# Substitutions in a minibinder against a putative aldolase

Target, a putative 4-hydroxy-4-methyl-2-oxoglutarate aldolase: MSNSEIRHLDITDLERIQRFRTAGYGGSVSDALANLGVRDTIFAARFAALRQGMQLIGRAVPIKLHSMVERTLTPQEQEAQRAKWQEEGGHPQKRMMDTVAAAEDGTILCFDCGGDMQPAHFGEMSCQLAYAQGCRGMLLAGNCRDTQYVLKMPDFPIFSFGTRPNAFGGWGITEVNKPIYLPGHLTHYVRVMPGDFIFGDNDGVQLIPKDLVDEVLLRVEQTFEKENEEREKLAAGMTVDEVYRLYGVL

Starting minibinder, 64 residues: RDLEFEDLSPEQREIVEEVRELLEKGESDEVIEILRNASREFLRFLLKYFGNDLWDAYVDYERR

Computed backbone of the complex, before any changes:
Amino acid sequence: MSNSEIRHLDITDLERIQRFRTAGYGGSVSDALANLGVRDTIFAARFAALRQGMQLIGRAVPIKLHSMVERTLTPQEQEAQRAKWQEEGGHPQKRMMDTVAAAEDGTILCFDCGGDMQPAHFGEMSCQLAYAQGCRGMLLAGNCRDTQYVLKMPDFPIFSFGTRPNAFGGWGITEVNKPIYLPGHLTHYVRVMPGDFIFGDNDGVQLIPKDLVDEVLLRVEQTFEKENEEREKLAAGMTVDEVYRLYGVL
Amino acid sequence: RDLEFEDLSPEQREIVEEVRELLEKGESDEVIEILRNASREFLRFLLKYFGNDLWDAYVDYERR
């Protein structure tokens, strides 16, 4: 399918998120992707919402974490580490947040934690700092903590592998806004490129390639309107056969 | 999303000075308590204004 056949919208990502939230669900997103020839962008079932009913929707900013040996640094070593980070443009977490701040509001931080399940990688304050910079949720192949407070945030869904109460200094951010590979459902991995779009609900999490986001949105909205009309006619007493004749194959 | 220094209330400007002093003293716990109580817009301002010094304090706090 050529790019000339793919529709594009001149709208913000916050508008895309709201329209997906109104009209979209896992099945309709998956059907739209399949009809566009995309079948292998479903993430592993292990990614679970912190609370049933959450929707994870937005523009991916991929982050790679790696395990390191934890030890207490001397004050001198801490000073040397900060000096090194200053040469690199700041602490890796700051550089991640700078990327989020430079992006249009509506990003989803997507974390490959290298299989490390020992700590909680992020707690409430990290979520608040990300939210302040325009982030609208996380896809976390790791652990979250402080969930009683995260769940009070007005718009910060998290899908993660788990939760843990403990921090652990033995990991660090190694790549910011570069391609990552997260566990997949139909493939071993789903590659997440900067700017890809995330859609998650109770049925699971999917990736929409960045060049197809608006086309999928428009198709999902068309399905939403058609299905609402079908539901209204069935509720008014129309038979399944009559609805099928009006709307075609379901 | 863009508070500037001139947009700050006198109370907020006093908080900016308090944060500067706490960062100089290495009082990370007190800095974090201020951040926890800040509005979203003011928190965003503080992160921009103090940059790496504030981020270093937060990371040290979170990773303990």

The target site centres on the helical stretches Q93–A101 and E124–Q133, bordered by loop residues including H91, D105, R145 and P154. The binder meets it mainly through helices 3 and 4. Below, residues numbered up to 64 are the binder's, and higher numbers are the target's.

All structures are computed, and each stated effect on binding comes from a calculation rather than a measurement. The starting design is the first lead, and each design is built from and compared with the current lead.

## 1. E62Q + R63P

Q: What follows from removing neighbouring charges in helix 4 with E62Q + R63P?

A: Predicted binding is about the same, so the lead stays. E62's hydrogen bonds to target G123 and S126 disappear, as do R63's to Q93 and W171, and the replacements only graze the target. Those bonds appear dispensable.

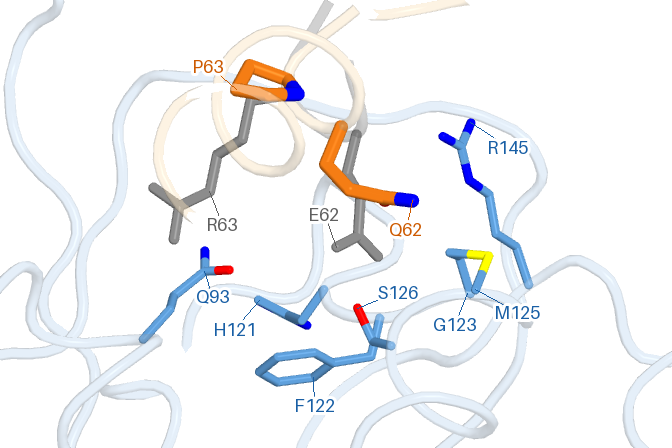
E62Q + R63P near target Q93, G123 and S126, with old side chains gray, new ones orange and target residues blue. Here and below, any dashes link polar atoms that lie close in one sampled model; the text follows the consensus of the predictions, so the two can differ.

## 2. R40Y + W55F

Q: How does R40Y + W55F, in helices 3 and 4, compare?

A: It is a far better predicted binder and becomes the lead. R40 lay against target Y131 and A132, close to the like-charged R136. Y40 keeps that packing, adds Q128 and P154, and hydrogen-bonds to Q128. F55 retains the tryptophan's contacts with K94 and M97 while trading L129 for Q93. Relieving repulsion and fitting a ring at 40 plausibly help, but this pair cannot apportion the credit.

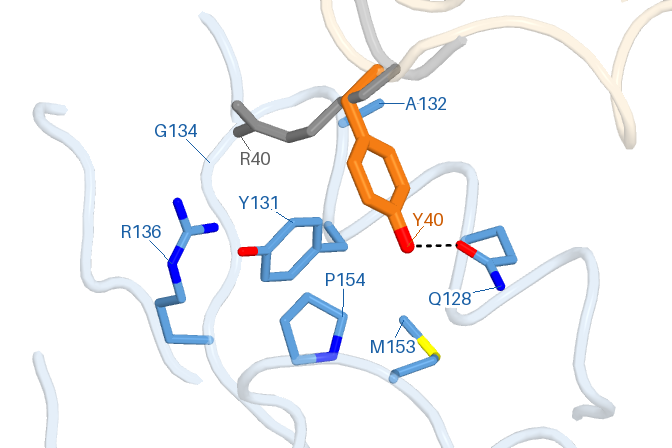
R40Y beside target Q128, Y131, R136 and P154.

## 3. E21A

Q: Does E21A in helix 1 matter?

A: The design is neither a better nor a poorer predicted binder, and is set aside. Alanine generally suits helices, but neither residue keeps steady contact with the target.

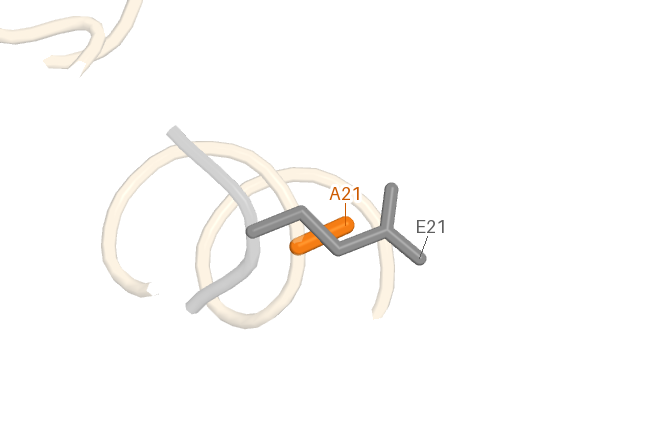
E21A, with no target residue close enough to draw.

## 4. Y40K

Q: What does Y40K do in helix 3?

A: It gives a far poorer predicted binder, so Y40 stays. The ring that lay against target Q128, Y131, A132 and P154 is gone, and the binder cannot be placed reliably. Lost packing and a positive charge near R136 are possible causes.

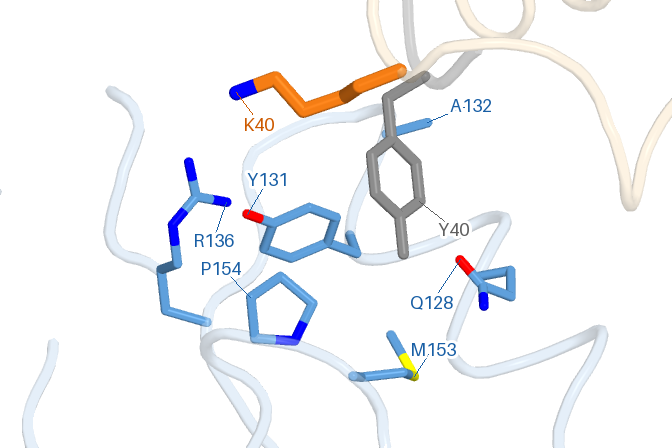
Y40K near target Q128, Y131 and R136.

## 5. Y58S + R63L

Q: How does helix 4 respond to Y58S + R63L?

A: A poorer predicted binder results, and the lead holds. Y58 rested against target Q93, M125, S126 and L129 and hydrogen-bonded to S126, whereas serine only brushes M125 and L129. L63 replaces a hydrogen bond to G169's backbone with packing. Losing the ring is the likelier cause, though it is not tested alone.

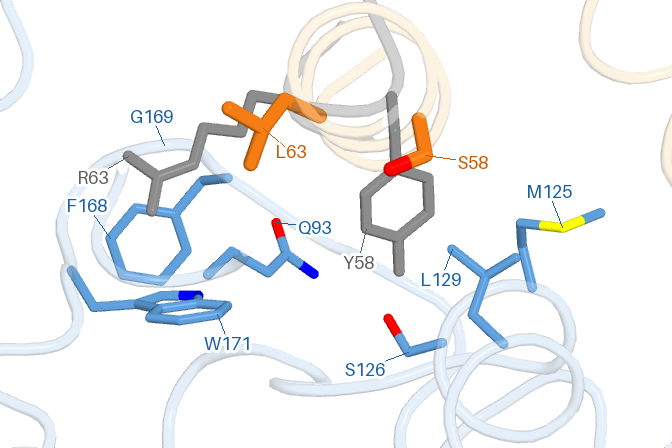
Y58S + R63L near target M125, S126, L129 and G169.

## 6. R63K

Q: What comes of R63K, which keeps the positive charge?

A: Predicted binding is essentially unchanged, as is the lead. Lysine gives up arginine's hydrogen bond to the backbone of target G169, suggesting that this bond contributes little.

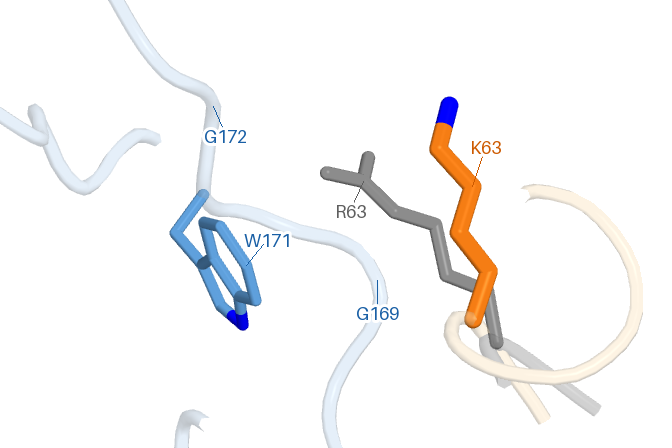
R63K beside target G169, W171 and G172.

## 7. Y61V

Q: What happens when Y61V removes a ring from helix 4?

A: The design is a comparable predicted binder and is not kept. Y61 only skims target M125, and valine makes no steady contact, so there is apparently little to lose.

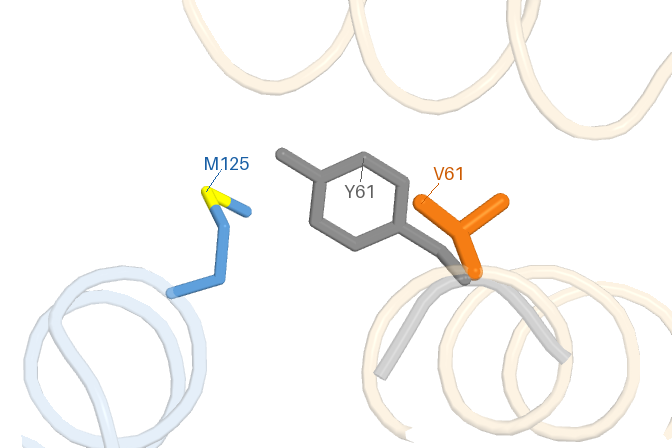
Y61V near target M125.

## 8. G51W

Q: What is the effect of G51W in the loop before helix 4?

A: This is a far poorer predicted binder, and glycine stays. G51 sits at the edge of target K94's reach, and the variant has no reliable bound position. Tryptophan may crowd the interface, or the loop may need a backbone shape that favors glycine.

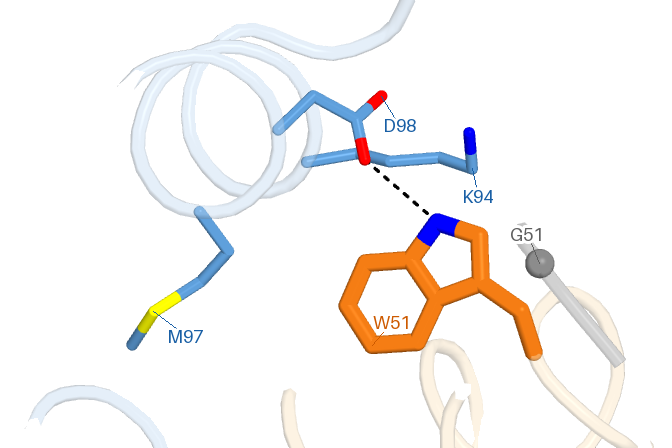
G51W near target K94, M97 and D98.

## 9. L47Q

Q: How does L47Q, a polar replacement in helix 3, fare?

A: It makes a better predicted binder and joins R40Y + W55F in the lead. Glutamine preserves leucine's packing against target L129 and Q133 while adding hydrogen bonds to Q133 and the L129 backbone. Its amide thus finds partners, which probably offsets the cost of leaving water. Elsewhere, binder E62 gains a salt bridge with R145.

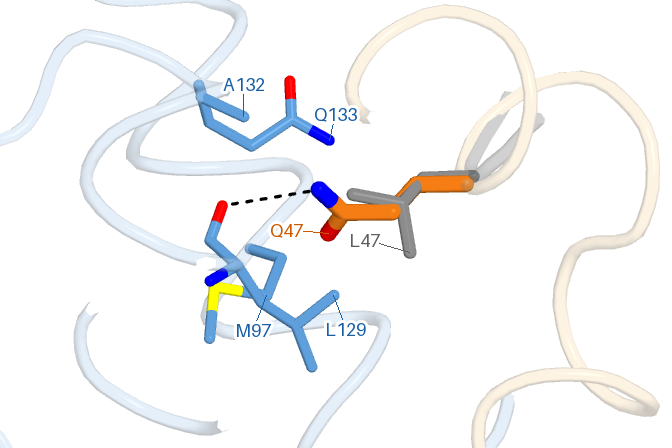
L47Q among target M97, L129, A132 and Q133.

## 10. Y58L + E62Q

Q: Where does Y58L + E62Q stand against the current lead?

A: It is a poorer predicted binder and is dropped. Leucine, though hydrophobic, makes only glancing contact with Y58's patch and cannot replace its hydrogen bonding to target S126. Q62 bonds to Q93 and S126 but forfeits the R145 salt bridge. Either loss could matter, although design 5 also points toward Y58.

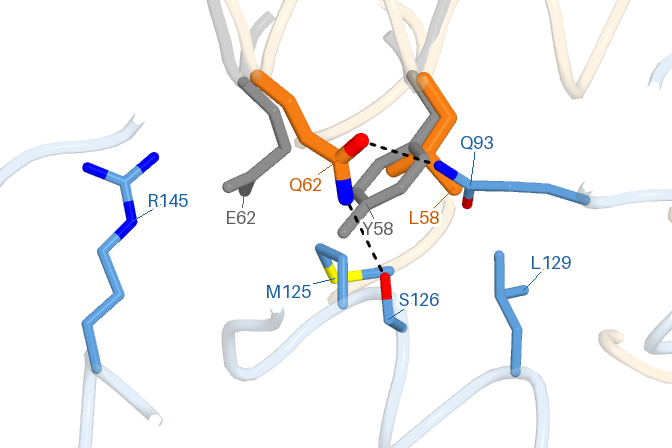
Y58L + E62Q near target Q93, M125, S126 and R145.

## 11. R44L + N52E

Q: What does R44L + N52E do across helices 3 and 4?

A: The pair yields a far poorer predicted binder, leaving the lead in place. R44 lay against target A132 and hydrogen-bonded to Q133, while N52 bonded to the H91 backbone. The new complex is too uncertain to read contacts from. Leucine's side chain cannot form R44's hydrogen bonds, but either substitution could be responsible.

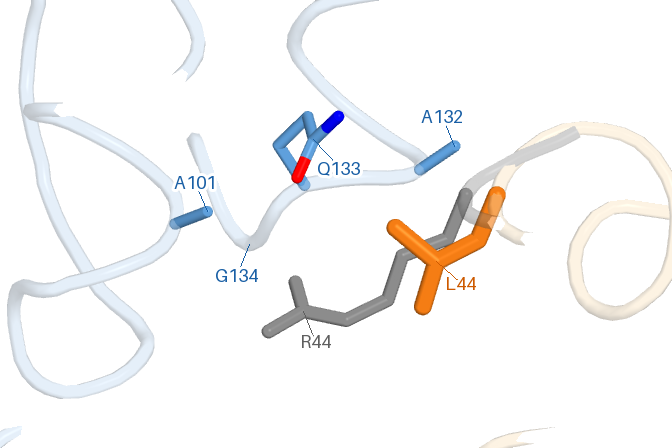
R44L near target A101, A132 and Q133.

## 12. N52D

Q: What about N52D, which adds charge at a similar size?

A: Predicted binding stays level, and the lead keeps N52. Aspartate retains the hydrogen bond to target H91's backbone and also rests against that residue. A negative charge therefore seems tolerable here on this lead.

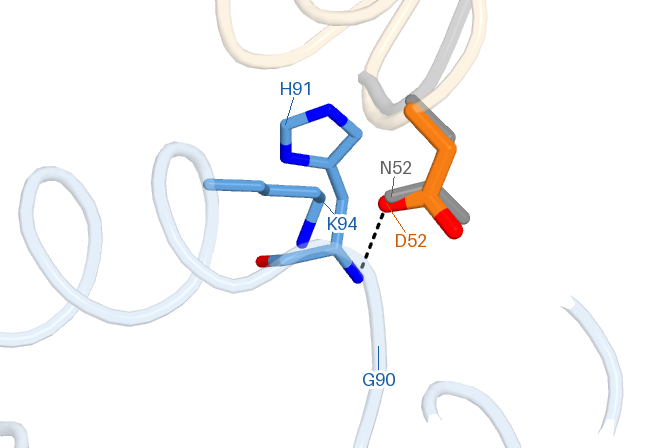
N52D beside target G90, H91 and K94.

## 13. D7E

Q: Does lengthening a loop side chain with D7E change anything?

A: It gives an equivalent predicted binder and is not carried forward. Neither acid has a lasting contact with the target, which fits the result.

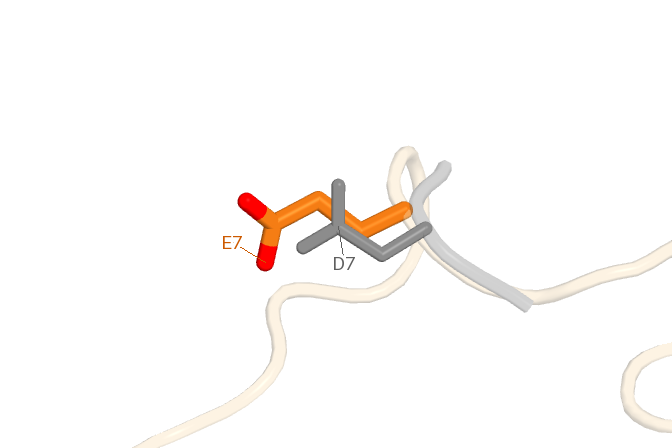
D7E, with no target residue within drawing range.

## 14. V59D

Q: What happens when V59D puts an acid on helix 4?

A: A better predicted binder emerges and takes the lead. Valine only grazed target H91 and Q93, whereas aspartate sits against H91 and hydrogen-bonds to it. Histidine can donate a hydrogen bond to a carboxylate, so a specific polar contact plausibly outdoes a loose hydrophobic one.

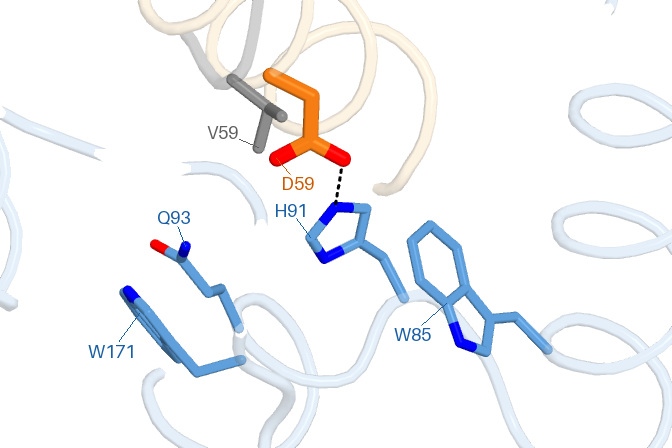
V59D near target W85, H91 and Q93.

## 15. Y40R + N52D

Q: How does the current lead respond to Y40R + N52D?

A: The result is a far poorer predicted binder and is discarded. Arginine gains a salt bridge with target D105 and a hydrogen bond to Y131's backbone, but loses Q128 and P154 and sits near R136 again. D52 keeps its bond to H91. Since N52D made little difference earlier, suspicion falls mainly on Y40R.

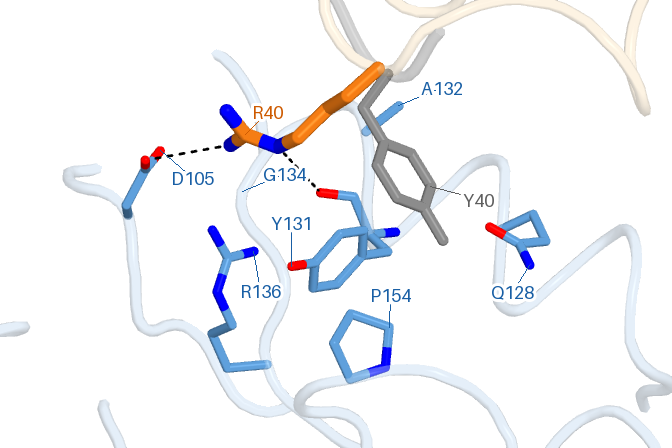
Y40R near target D105, Q128, R136 and P154.

## 16. R63N

Q: What does R63N do at the end of helix 4?

A: Predicted binding hardly moves, so R63 remains. Arginine has no steady partner in this lead, and asparagine merely brushes target Q78. A new hydrogen bond from binder D56's backbone to R82 brings no evident benefit.

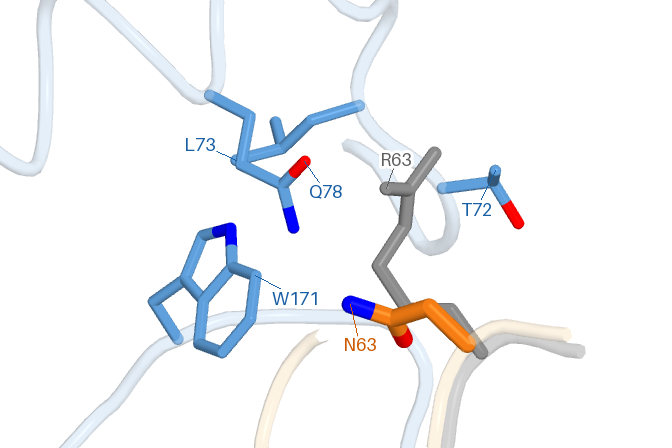
R63N near target Q78 and W171.

## 17. Y40R

Q: What does Y40R do by itself?

A: It makes a poorer predicted binder, and Y40 is retained. Arginine still contacts target Y131 and A132, but loses Q128 and P154 and brings positive charge near R136. This isolates a preference for tyrosine. The decline is smaller than in design 15, a difference the contacts do not explain.

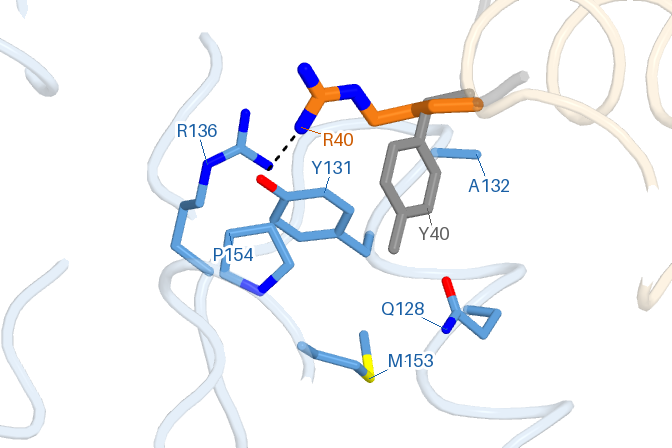
Y40R beside target Q128, Y131, A132 and R136.

## The resulting design

The best predicted binder is design 14, which carries R40Y + L47Q + W55F + V59D. It is a far better predicted binder than the start, with a confidently modelled interface.

Its sequence: RDLEFEDLSPEQREIVEEVRELLEKGESDEVIEILRNASYEFLRFLQKYFGNDLFDAYDDYERR

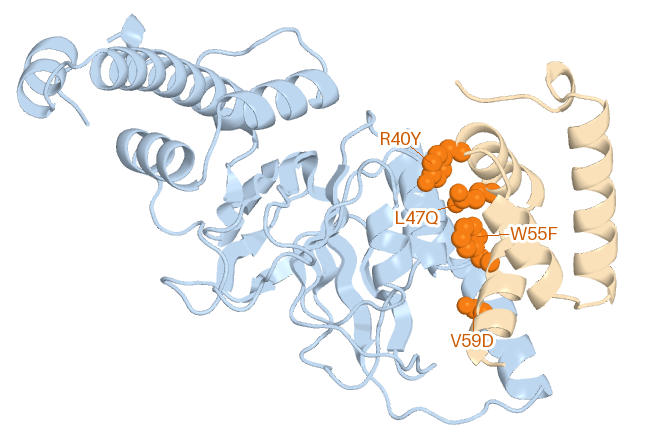
The final complex, with the target pale blue, the binder pale orange and side chains that differ from the start as orange spheres.

## What this target wants

The predictions favor side chains that combine packing with hydrogen bonding. On binder helix 3, that means tyrosine at 40, against target Q128, Y131, A132 and P154, and glutamine at 47, against L129 and Q133. On helix 4, it means aspartate at 59, facing H91.

Paired substitutions give weaker support for keeping R44 by target Q133, F55 against K94 and M97, and Y58 over M125 and S126. Binder positions 7, 21, 61 and 63 appear tolerant of the changes tried, and 52 accepts asparagine or aspartate when Y40 is present.

The predictions disfavor a positive side chain at 40 near target R136, tryptophan in place of G51, the R44L + N52E pair and, probably, a smaller nonaromatic residue at 58.